A nanobody against a hemerythrin family protein, mutation by mutation

The surface this nanobody covers is mostly helical, with a few loop residues, and it mixes leucines, isoleucines and a valine with charged and polar side chains. It belongs to a hemerythrin family protein from Rhodocyclales, and the sequence used may be just one domain. Every structure and binding effect described here is computed, not measured.

Target: MDMRLEDWSDKLAFGIDVIDAQHKQLFELAASFEGNGDQIRVMKTLALLGNYVKEHFRDEEQLLELCAYPDLDAHRELHRTFRDMLRDLLADAGKMSLDEIADRVRYLINGWFYNHIMVADLDYVPLLKQRLGDTG

Starting nanobody: QVQLVESGGGLVQAGGSLRLSCAASGSTLSIYRMGWYRQAPGKERELVAAIGRRGGETYYADSVKGRFTISRDNAKNTVYLQMNSLKPEDTAVYYCAAASLTPFKVYWGQGTQVTVSS

In silico complex, binder last:
């Protein structure tokens, strides 16, 4: 069975408003590809998604680094894998139908990134709250 | 939002000491976890030391343990890095950093140069 595709739900929420909003916005951007549009709009949205992912991962990694998260190197590798897949999509997009682009974005966000949140990102939440919240 | 200004860098001979200061304005430091980073020419920036909001929990990179001490004075809105037994490989630009859960972002100072001659 291939990767399960999931929509945003409250079970993905960490209880950290800014992170939760950023994660939710990625799912909202992914959903926008499933409506329809023309090639110019789709390519602009894809570039926006790429920039948003780059900035989100940078901010997340910097926070984890300052918190001395012990698995940061492994986490960065997961982010690099995702960025590579997105770069490949961007390189192929001019040769793809709009439906093919939407399917690939859904795989990346609703499949891979969903799993990344549930498996990798949730692992850092207790440390992040401890080190950036009230540590006594 | 917080603004950070580092000071105390300079040229020092190996074995010497320096004390870096990071003064904050625009917000109280008591809500931030603080850190010192460094970046040597041609290398990636690395975390050197970090200290929790109230000063109880600290972190040090292995390369500086026993030689560097991070501290904070929330009443003076300042964080410090005492650097002892300096080595040429400690030569870098040192940056102060601050973070909290909101806005889920690290704020950076402009950096101060530390040069350790052999």
């Amino acid at each position: 069975m291939d990767m399960r595709l999931e929509d945003w739900s409250d079970k993905l929420a960490f209880g950290i408003d800014v992170i939760d909003a950023q994660h939710k916005q990625l799912f909202e951007l992914a959903a926008s590809f499933e409506g329809n549009g023309d090639q110019i709009r789709v390519m602009k949205t894809l570039a926006l998604l790429g920039n948003y992912v780059k900035e989100h991962f940078r901010d997340e990694e910097q926070l984890l680094e300052l918190c001395a998260y012990p698995d940061l190197d492994a986490h960065r590798e997961l982010h690099r894998t995702f960025r590579d897949m997105l770069r490949d999509l961007l390189a192929d997009a001019g040769k793809m139908s709009l439906d093919e682009i939407a399917d690939r974005v859904r795989y990346l966000i609703n499949g891979w990134f969903y799993n990344h949140i549930m498996v990798a990102d949730l692992d850092y939440v207790p440390l992040l709250k401890q080190r950036l919240g009230d540590t006594g | 939002q917080v603004q950070l200004v580092e000071s105390g860098g300079g040229l020092v001979q190996a074995g010497g000491s320096l004390r870096l200061s990071c003064a904050a304005s625009g917000s109280t430091l008591s809500i931030y976890r603080m850190g010192w980073y460094r970046q040597a020419p041609g290398k990636e920036r690395e975390l050197v030391a970090a200290i929790g909001r109230r000063g109880g929990e600290t972190y040090y990179a292995d390369s500086v343990k026993g030689r560097f001490t991070i501290s904070r004075d929330n009443a003076k809105n300042t964080v410090y890095l005492q650097m002892n037994s300096l080595k040429p490989e400690d030569t870098a630009v040192y940056y102060c950093a601050a973070a909290s859960l909101t806005p889920f972002k690290v704020y950076w100072g402009q950096g101060t140069q530390v040069t350790v001659s052999s």

Residues are numbered sequentially along each chain, without an antibody numbering scheme. All mutations are in the binder, and each variant is built on and compared with the best design so far, initially the starting nanobody.

1. What does R33N/Y59W/F104I, one mutation in each CDR loop, do? Prediction: it greatly impairs binding, and no reliable pose emerges. In the starting design, binder Arg33 hydrogen-bonds to the backbone of target Leu66 and packs against Leu66, Cys67, Arg131 and Leu132. Binder Tyr59 rests on target Ala68, while binder Phe104 covers target Val18, Ile19, Glu60, Leu63 and Leu128. Shorter side chains at 33 and 104 may fail to span these patches.

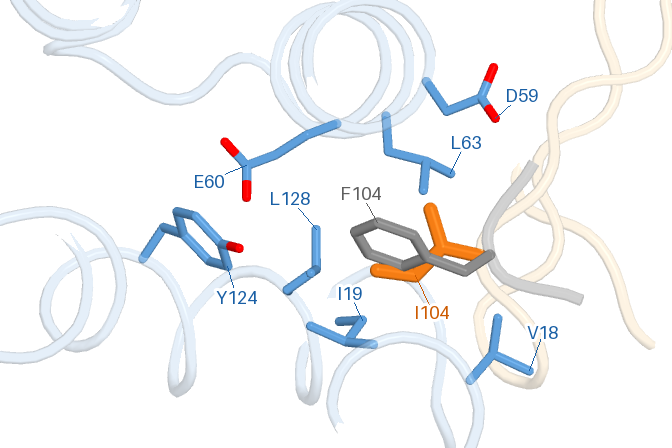
F104I laid onto the earlier pose near target Val18, Ile19 and Leu63, with the old side chain gray, the new one orange and target residues blue. In every panel, a dashed line is a polar contact in that particular model; only those that persist from model to model count as bonds in the text.

2. How does R33Y/E57R/K105I fare? Prediction: it comes out far behind, with no dependable placement. Binder Glu57 in CDR2 had formed a salt bridge with target Arg131, so arginine here would turn attraction into repulsion. The variant also gives up binder Arg33, along with Lys105, which only grazed target Asp59 and Leu63.

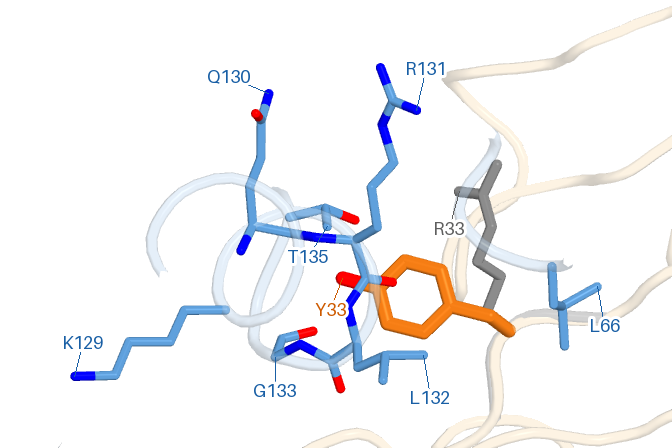
R33Y laid onto the earlier pose near target Leu66, Arg131 and Leu132.

3. What about Y59F/A99W/V106Q? Prediction: the modelled interface deteriorates sharply and the pose becomes uncertain. In CDR3, binder Ala99 sat just within reach of target Leu63, Leu66 and Leu132, where tryptophan may not fit. Glutamine also puts a polar group where binder Val106 packed on target Gln62 and Leu63.

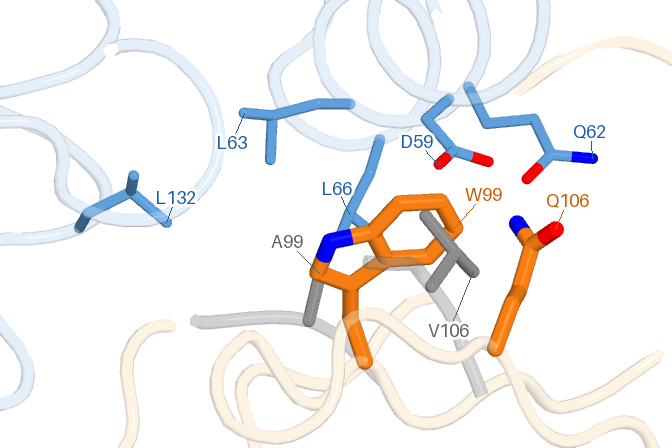
A99W and V106Q with target Gln62, Leu63, Leu66 and Leu132.

4. What follows from R33M/R54T/F104T? Prediction: it comes out behind. Binder Met33 still packs on target Leu66, Cys67 and Arg131, but loses Leu132 and the backbone hydrogen bond. Binder Thr54 drops arginine's salt bridge to target Asp134. Binder Thr104 gains target Ile16 and hydrogen bonds to Asp17 while leaving Glu60 and Leu128. The new contacts apparently do not make up for the old.

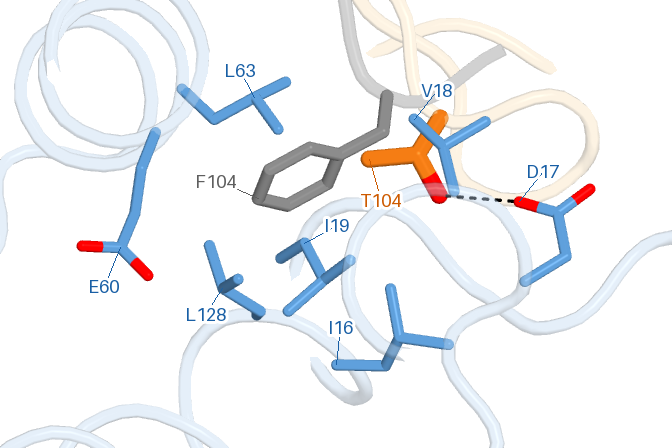
F104T among target Ile16, Asp17, Val18 and Ile19.

5. How does the design take R33M/G35N/P103A? Prediction: a large impairment of binding, without a trustworthy pose. Binder Gly35 in CDR1 lightly touched target Leu66, and binder Pro103 in CDR3 brushed target Val18. Met33 still allowed a pose in variant 4, which suggests that crowding at 35 or a looser CDR3 adds to the damage.

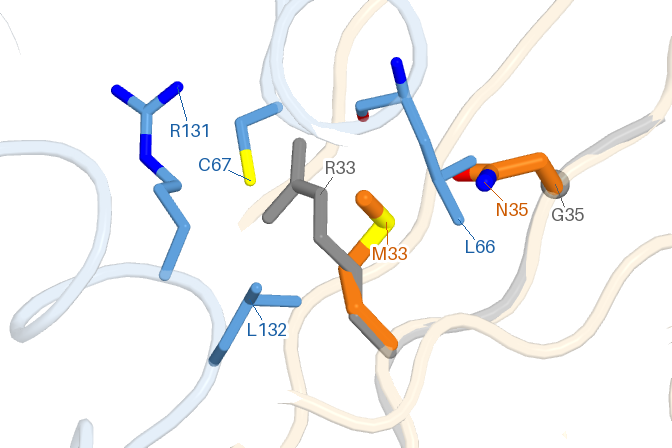
R33M and G35N laid onto the earlier pose beside target Leu66, Cys67, Arg131 and Leu132.

6. Does R33K/L101V/F104N help or hurt? Prediction: it is expected to hurt badly, and the model cannot settle on a complex. Lysine keeps the charge of binder Arg33 but lacks its flat guanidinium group. Valine shortens binder Leu101, which lay against target Ile16, Leu128 and Leu132, and asparagine replaces the ring at 104. Lost hydrophobic packing is a plausible cause.

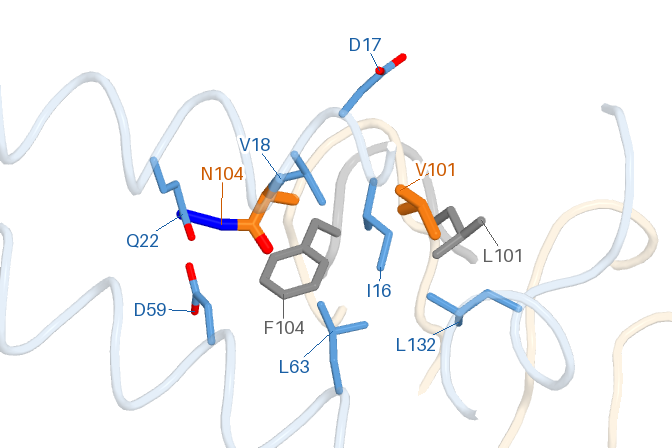
F104N and L101V with target Ile16, Val18, Leu63 and Leu132.

7. And R33I/R54N/L101F? Prediction: the variant falls far behind and has no convincing pose. Isoleucine cannot make the side-chain hydrogen bond of binder Arg33, and asparagine at 54 cannot form a salt bridge with target Asp134. Phenylalanine keeps binder position 101 hydrophobic, but its shape may not suit the target's leucines.

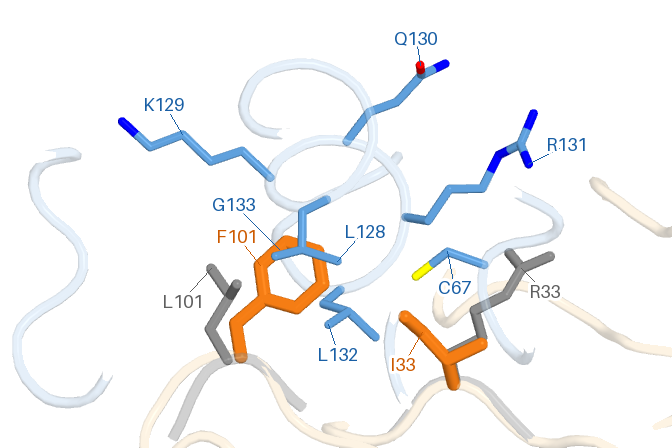
L101F and R33I laid onto the earlier pose near target Cys67, Leu128 and Leu132.

8. What is the effect of R33K/R54S/A99V? Prediction: the modelled interface deteriorates severely, leaving the binder's position unclear. The variant removes the binder arginines that reached target Leu66 and Asp134, and adds a branched side chain at 99, close to the target's leucines. Any of these could be responsible.

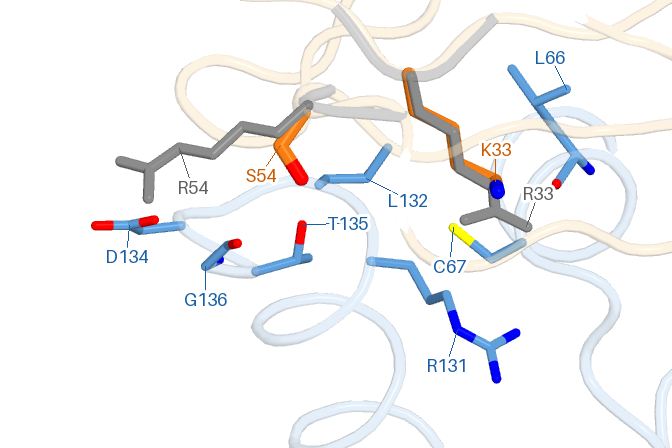
R33K and R54S laid onto the earlier pose near target Leu66, Arg131 and Asp134.

9. Where does E57D/P103D/K105R land? Prediction: it comes out ahead and becomes the best design so far. Binder Asp57 keeps the packing and salt bridge with target Arg131, while binder Asp103 and Arg105 remain at the fringe. The gains appear elsewhere: binder Phe104 now also meets target Gln22 and His56, and binder Arg54 hydrogen-bonds to the backbone of target Asp134. The loops may sit more favorably, though no single mutation can be credited. All three are carried forward.

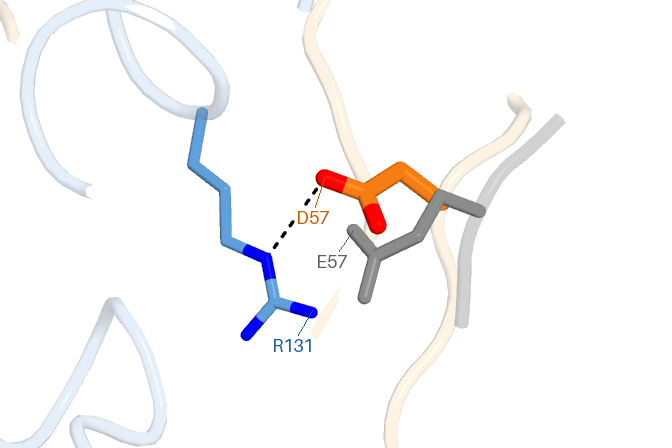
E57D beside target Arg131.

10. What happens with R33D/A50M/D57E? Prediction: it is expected to hurt greatly. Binder Arg33 sits near the like charge of target Arg131, and aspartate does turn that into a salt bridge. However, it loses the hydrogen bond to target Leu66 and the packing on Leu66, Cys67 and Leu132. Binder Met50 adds packing on target Leu66, while binder Glu57 keeps only its salt bridge to Arg131. Reach at 33 seems to matter more than charge matching.

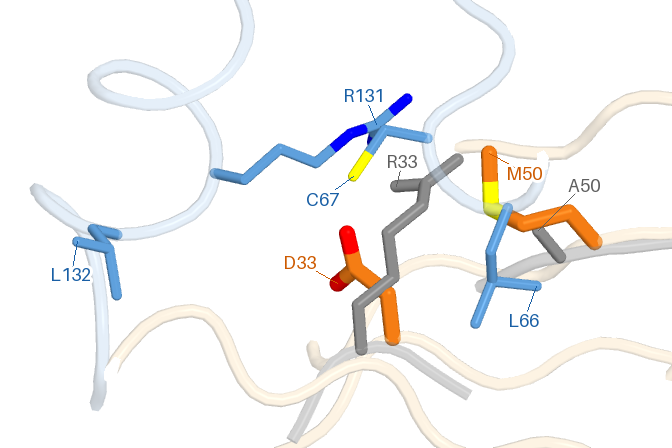
R33D and A50M with target Leu66, Cys67, Arg131 and Leu132.

11. How about G35Y/A99Y/V106N? Prediction: binding is heavily impaired, and no credible pose is found. Binder Gly35 and Ala99 both lay close to target Leu66, so two tyrosines probably overfill the space. Asparagine at 106 is also a less natural partner than valine for target Leu63.

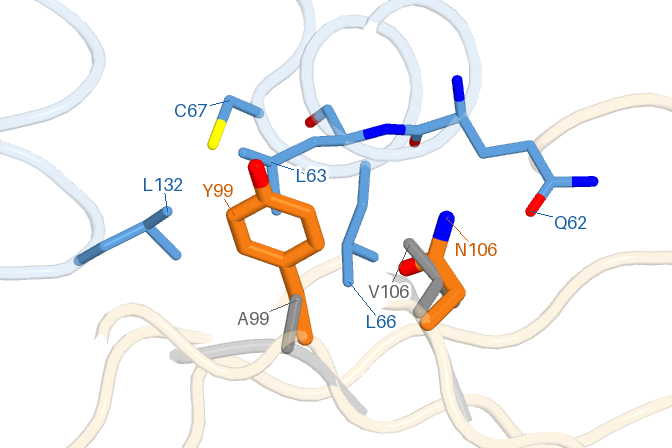
V106N and A99Y laid onto the earlier pose near target Gln62, Leu63 and Leu66.

12. What comes of S100M/D103Y/F104V, all in CDR3? Prediction: the modelled interface deteriorates markedly. Binder Val104 holds target Val18, Ile19, Gln22 and Asp59 but loses His56, Glu60 and Leu63, and binder Val106 also slips off Leu63. The larger binder Met100 and Tyr103 make only glancing contact. Valine is likely too small to replace the ring.

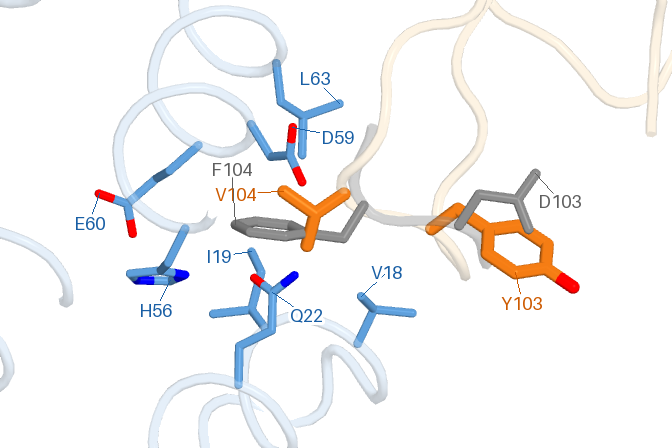
F104V and D103Y with target Val18, Ile19, His56 and Leu63.

13. What does R54I/A97D/L101E bring? Prediction: it lands far behind, with the pose unresolved. Glutamate puts a charge where binder Leu101 packed on target Ile16 and Leu132, which is probably costly. Isoleucine at 54 cannot donate a side-chain hydrogen bond to target Asp134. Binder Ala97 had no lasting target contact, so any effect there may be indirect.

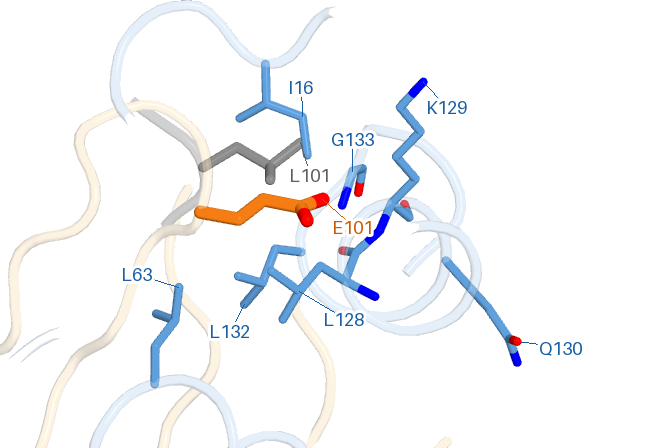
L101E laid onto the earlier pose near target Ile16, Leu128 and Leu132.

14. How does L29I/A99V/T102S compare? Prediction: it is expected to hurt a great deal, and no firm pose results. Binder Leu29 in CDR1 made no persistent target contact, and binder Thr102 only skimmed target Val18. Crowding by binder Val99 near target Leu63, Leu66 and Leu132 is conceivable, but the old contacts do little to explain so large a loss.

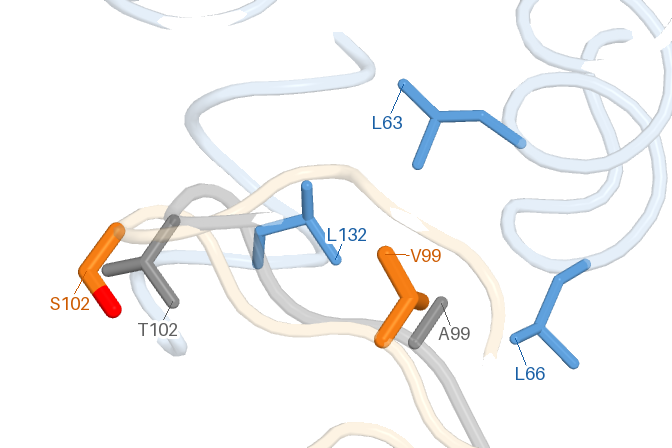
A99V and T102S with target Leu63, Leu66 and Leu132.

15. What of A99S/L101S/R105K? Prediction: it strongly impairs binding. Binder Ser101 keeps target Leu132 but no longer reaches Ile16, and the binder's framework Trp108 leaves target Gln62. Binder Ser99 and Lys105 touch the target only lightly. Two polar serines are probably a poor match for this nonpolar patch.

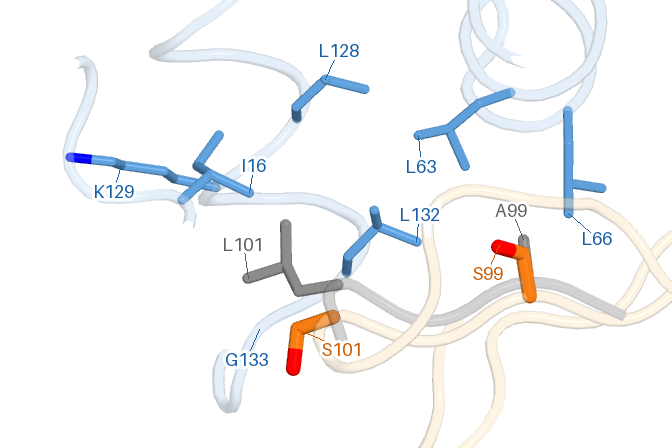
L101S and A99S near target Ile16, Leu63, Leu66 and Leu132.

16. Which way does Y59W/A99L/S100Y go? Prediction: it comes out far behind, with no well-defined complex. All three binder side chains grow: 59 beside target Ala68, and 99 and 100 near target Leu132. Even leucine, chemically well matched to its neighbors, may need more room than position 99 offers.

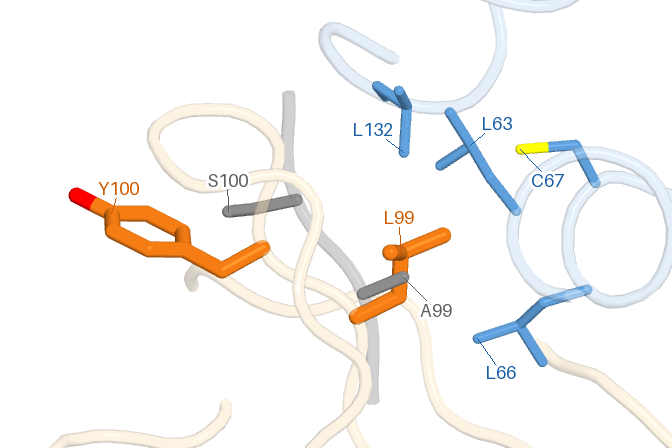
A99L and S100Y with target Leu63, Leu66, Cys67 and Leu132.

17. What does L29I/S100R/T102S do? Prediction: the modelled interface improves, and this becomes the best design so far, with all three mutations kept. The mutated residues still make little or no contact. Binder Leu101 gains packing on target Lys129 and binder Arg53 loses packing on target Gly133, which hardly explains the result. Variant 14 shared L29I/T102S, so the gap between them comes from keeping Ala99, adding Arg100, or both.

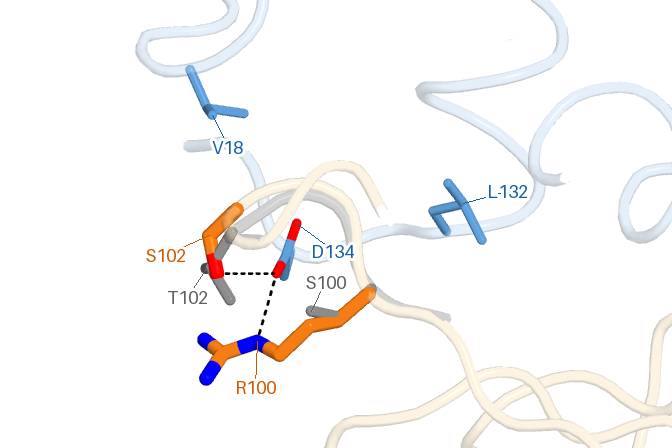
S100R and T102S with target Val18, Leu132 and Asp134.

18. And T28S/M34A/G56A? Prediction: binding is about unchanged, so these mutations are not kept. Binder Ser28 stays clear of the target, Ala34 grazes target Leu66 as methionine did, and Ala56 just reaches target Gly136. Binder Arg53 regains packing on target Gly133 while binder Asp57 loses packing on target Arg131, possibly an even trade.

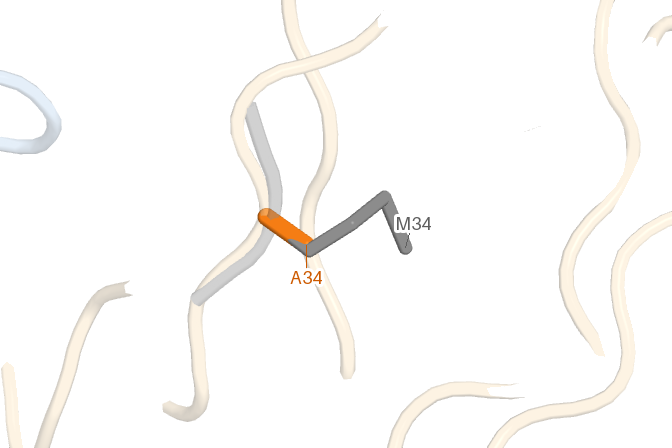
M34A, with no target residue close enough to be drawn.

The best design overall is variant 17, carrying L29I/E57D/S100R/T102S/P103D/K105R. It comes out far ahead of the start in the prediction, although its modelled interface is only moderately confident.

Final nanobody: QVQLVESGGGLVQAGGSLRLSCAASGSTISIYRMGWYRQAPGKERELVAAIGRRGGDTYYADSVKGRFTISRDNAKNTVYLQMNSLKPEDTAVYYCAAARLSDFRVYWGQGTQVTVSS

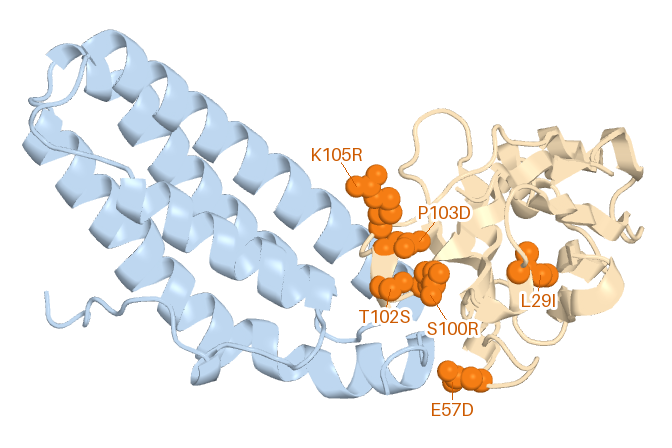
The final complex, with the target pale blue, the binder pale orange and the side chains that differ from the start as orange spheres.

What does this target want from a binder? Since mutations always came in groups, preferences at single positions are inferences. The predictions favor a large aromatic at binder position 104, spanning target Val18, Ile19, His56 and Leu63, and leucine at 101 against target Ile16, Leu128 and Leu132. They favor arginine at 33, which combines long-reaching packing with a hydrogen bond to the backbone of target Leu66. An acid at 57 pairs with target Arg131, and the CDR2 arginines lie along the target's Gly133 and Asp134 loop. Binder Tyr59 on target Ala68 and Val106 on target Gln62 and Leu63 complete the patch, supported by the untested framework residues Tyr37, Leu47 and Trp108.

The predictions argue against shrinking 101 or 104 or making them polar, replacing Arg33, putting a positive charge at 57, and enlarging Gly35 or Ala99. Both predicted gains leave the central side chains intact and vary the periphery, including CDR3 positions 100, 102, 103 and 105, where the best design carries charged or small polar residues.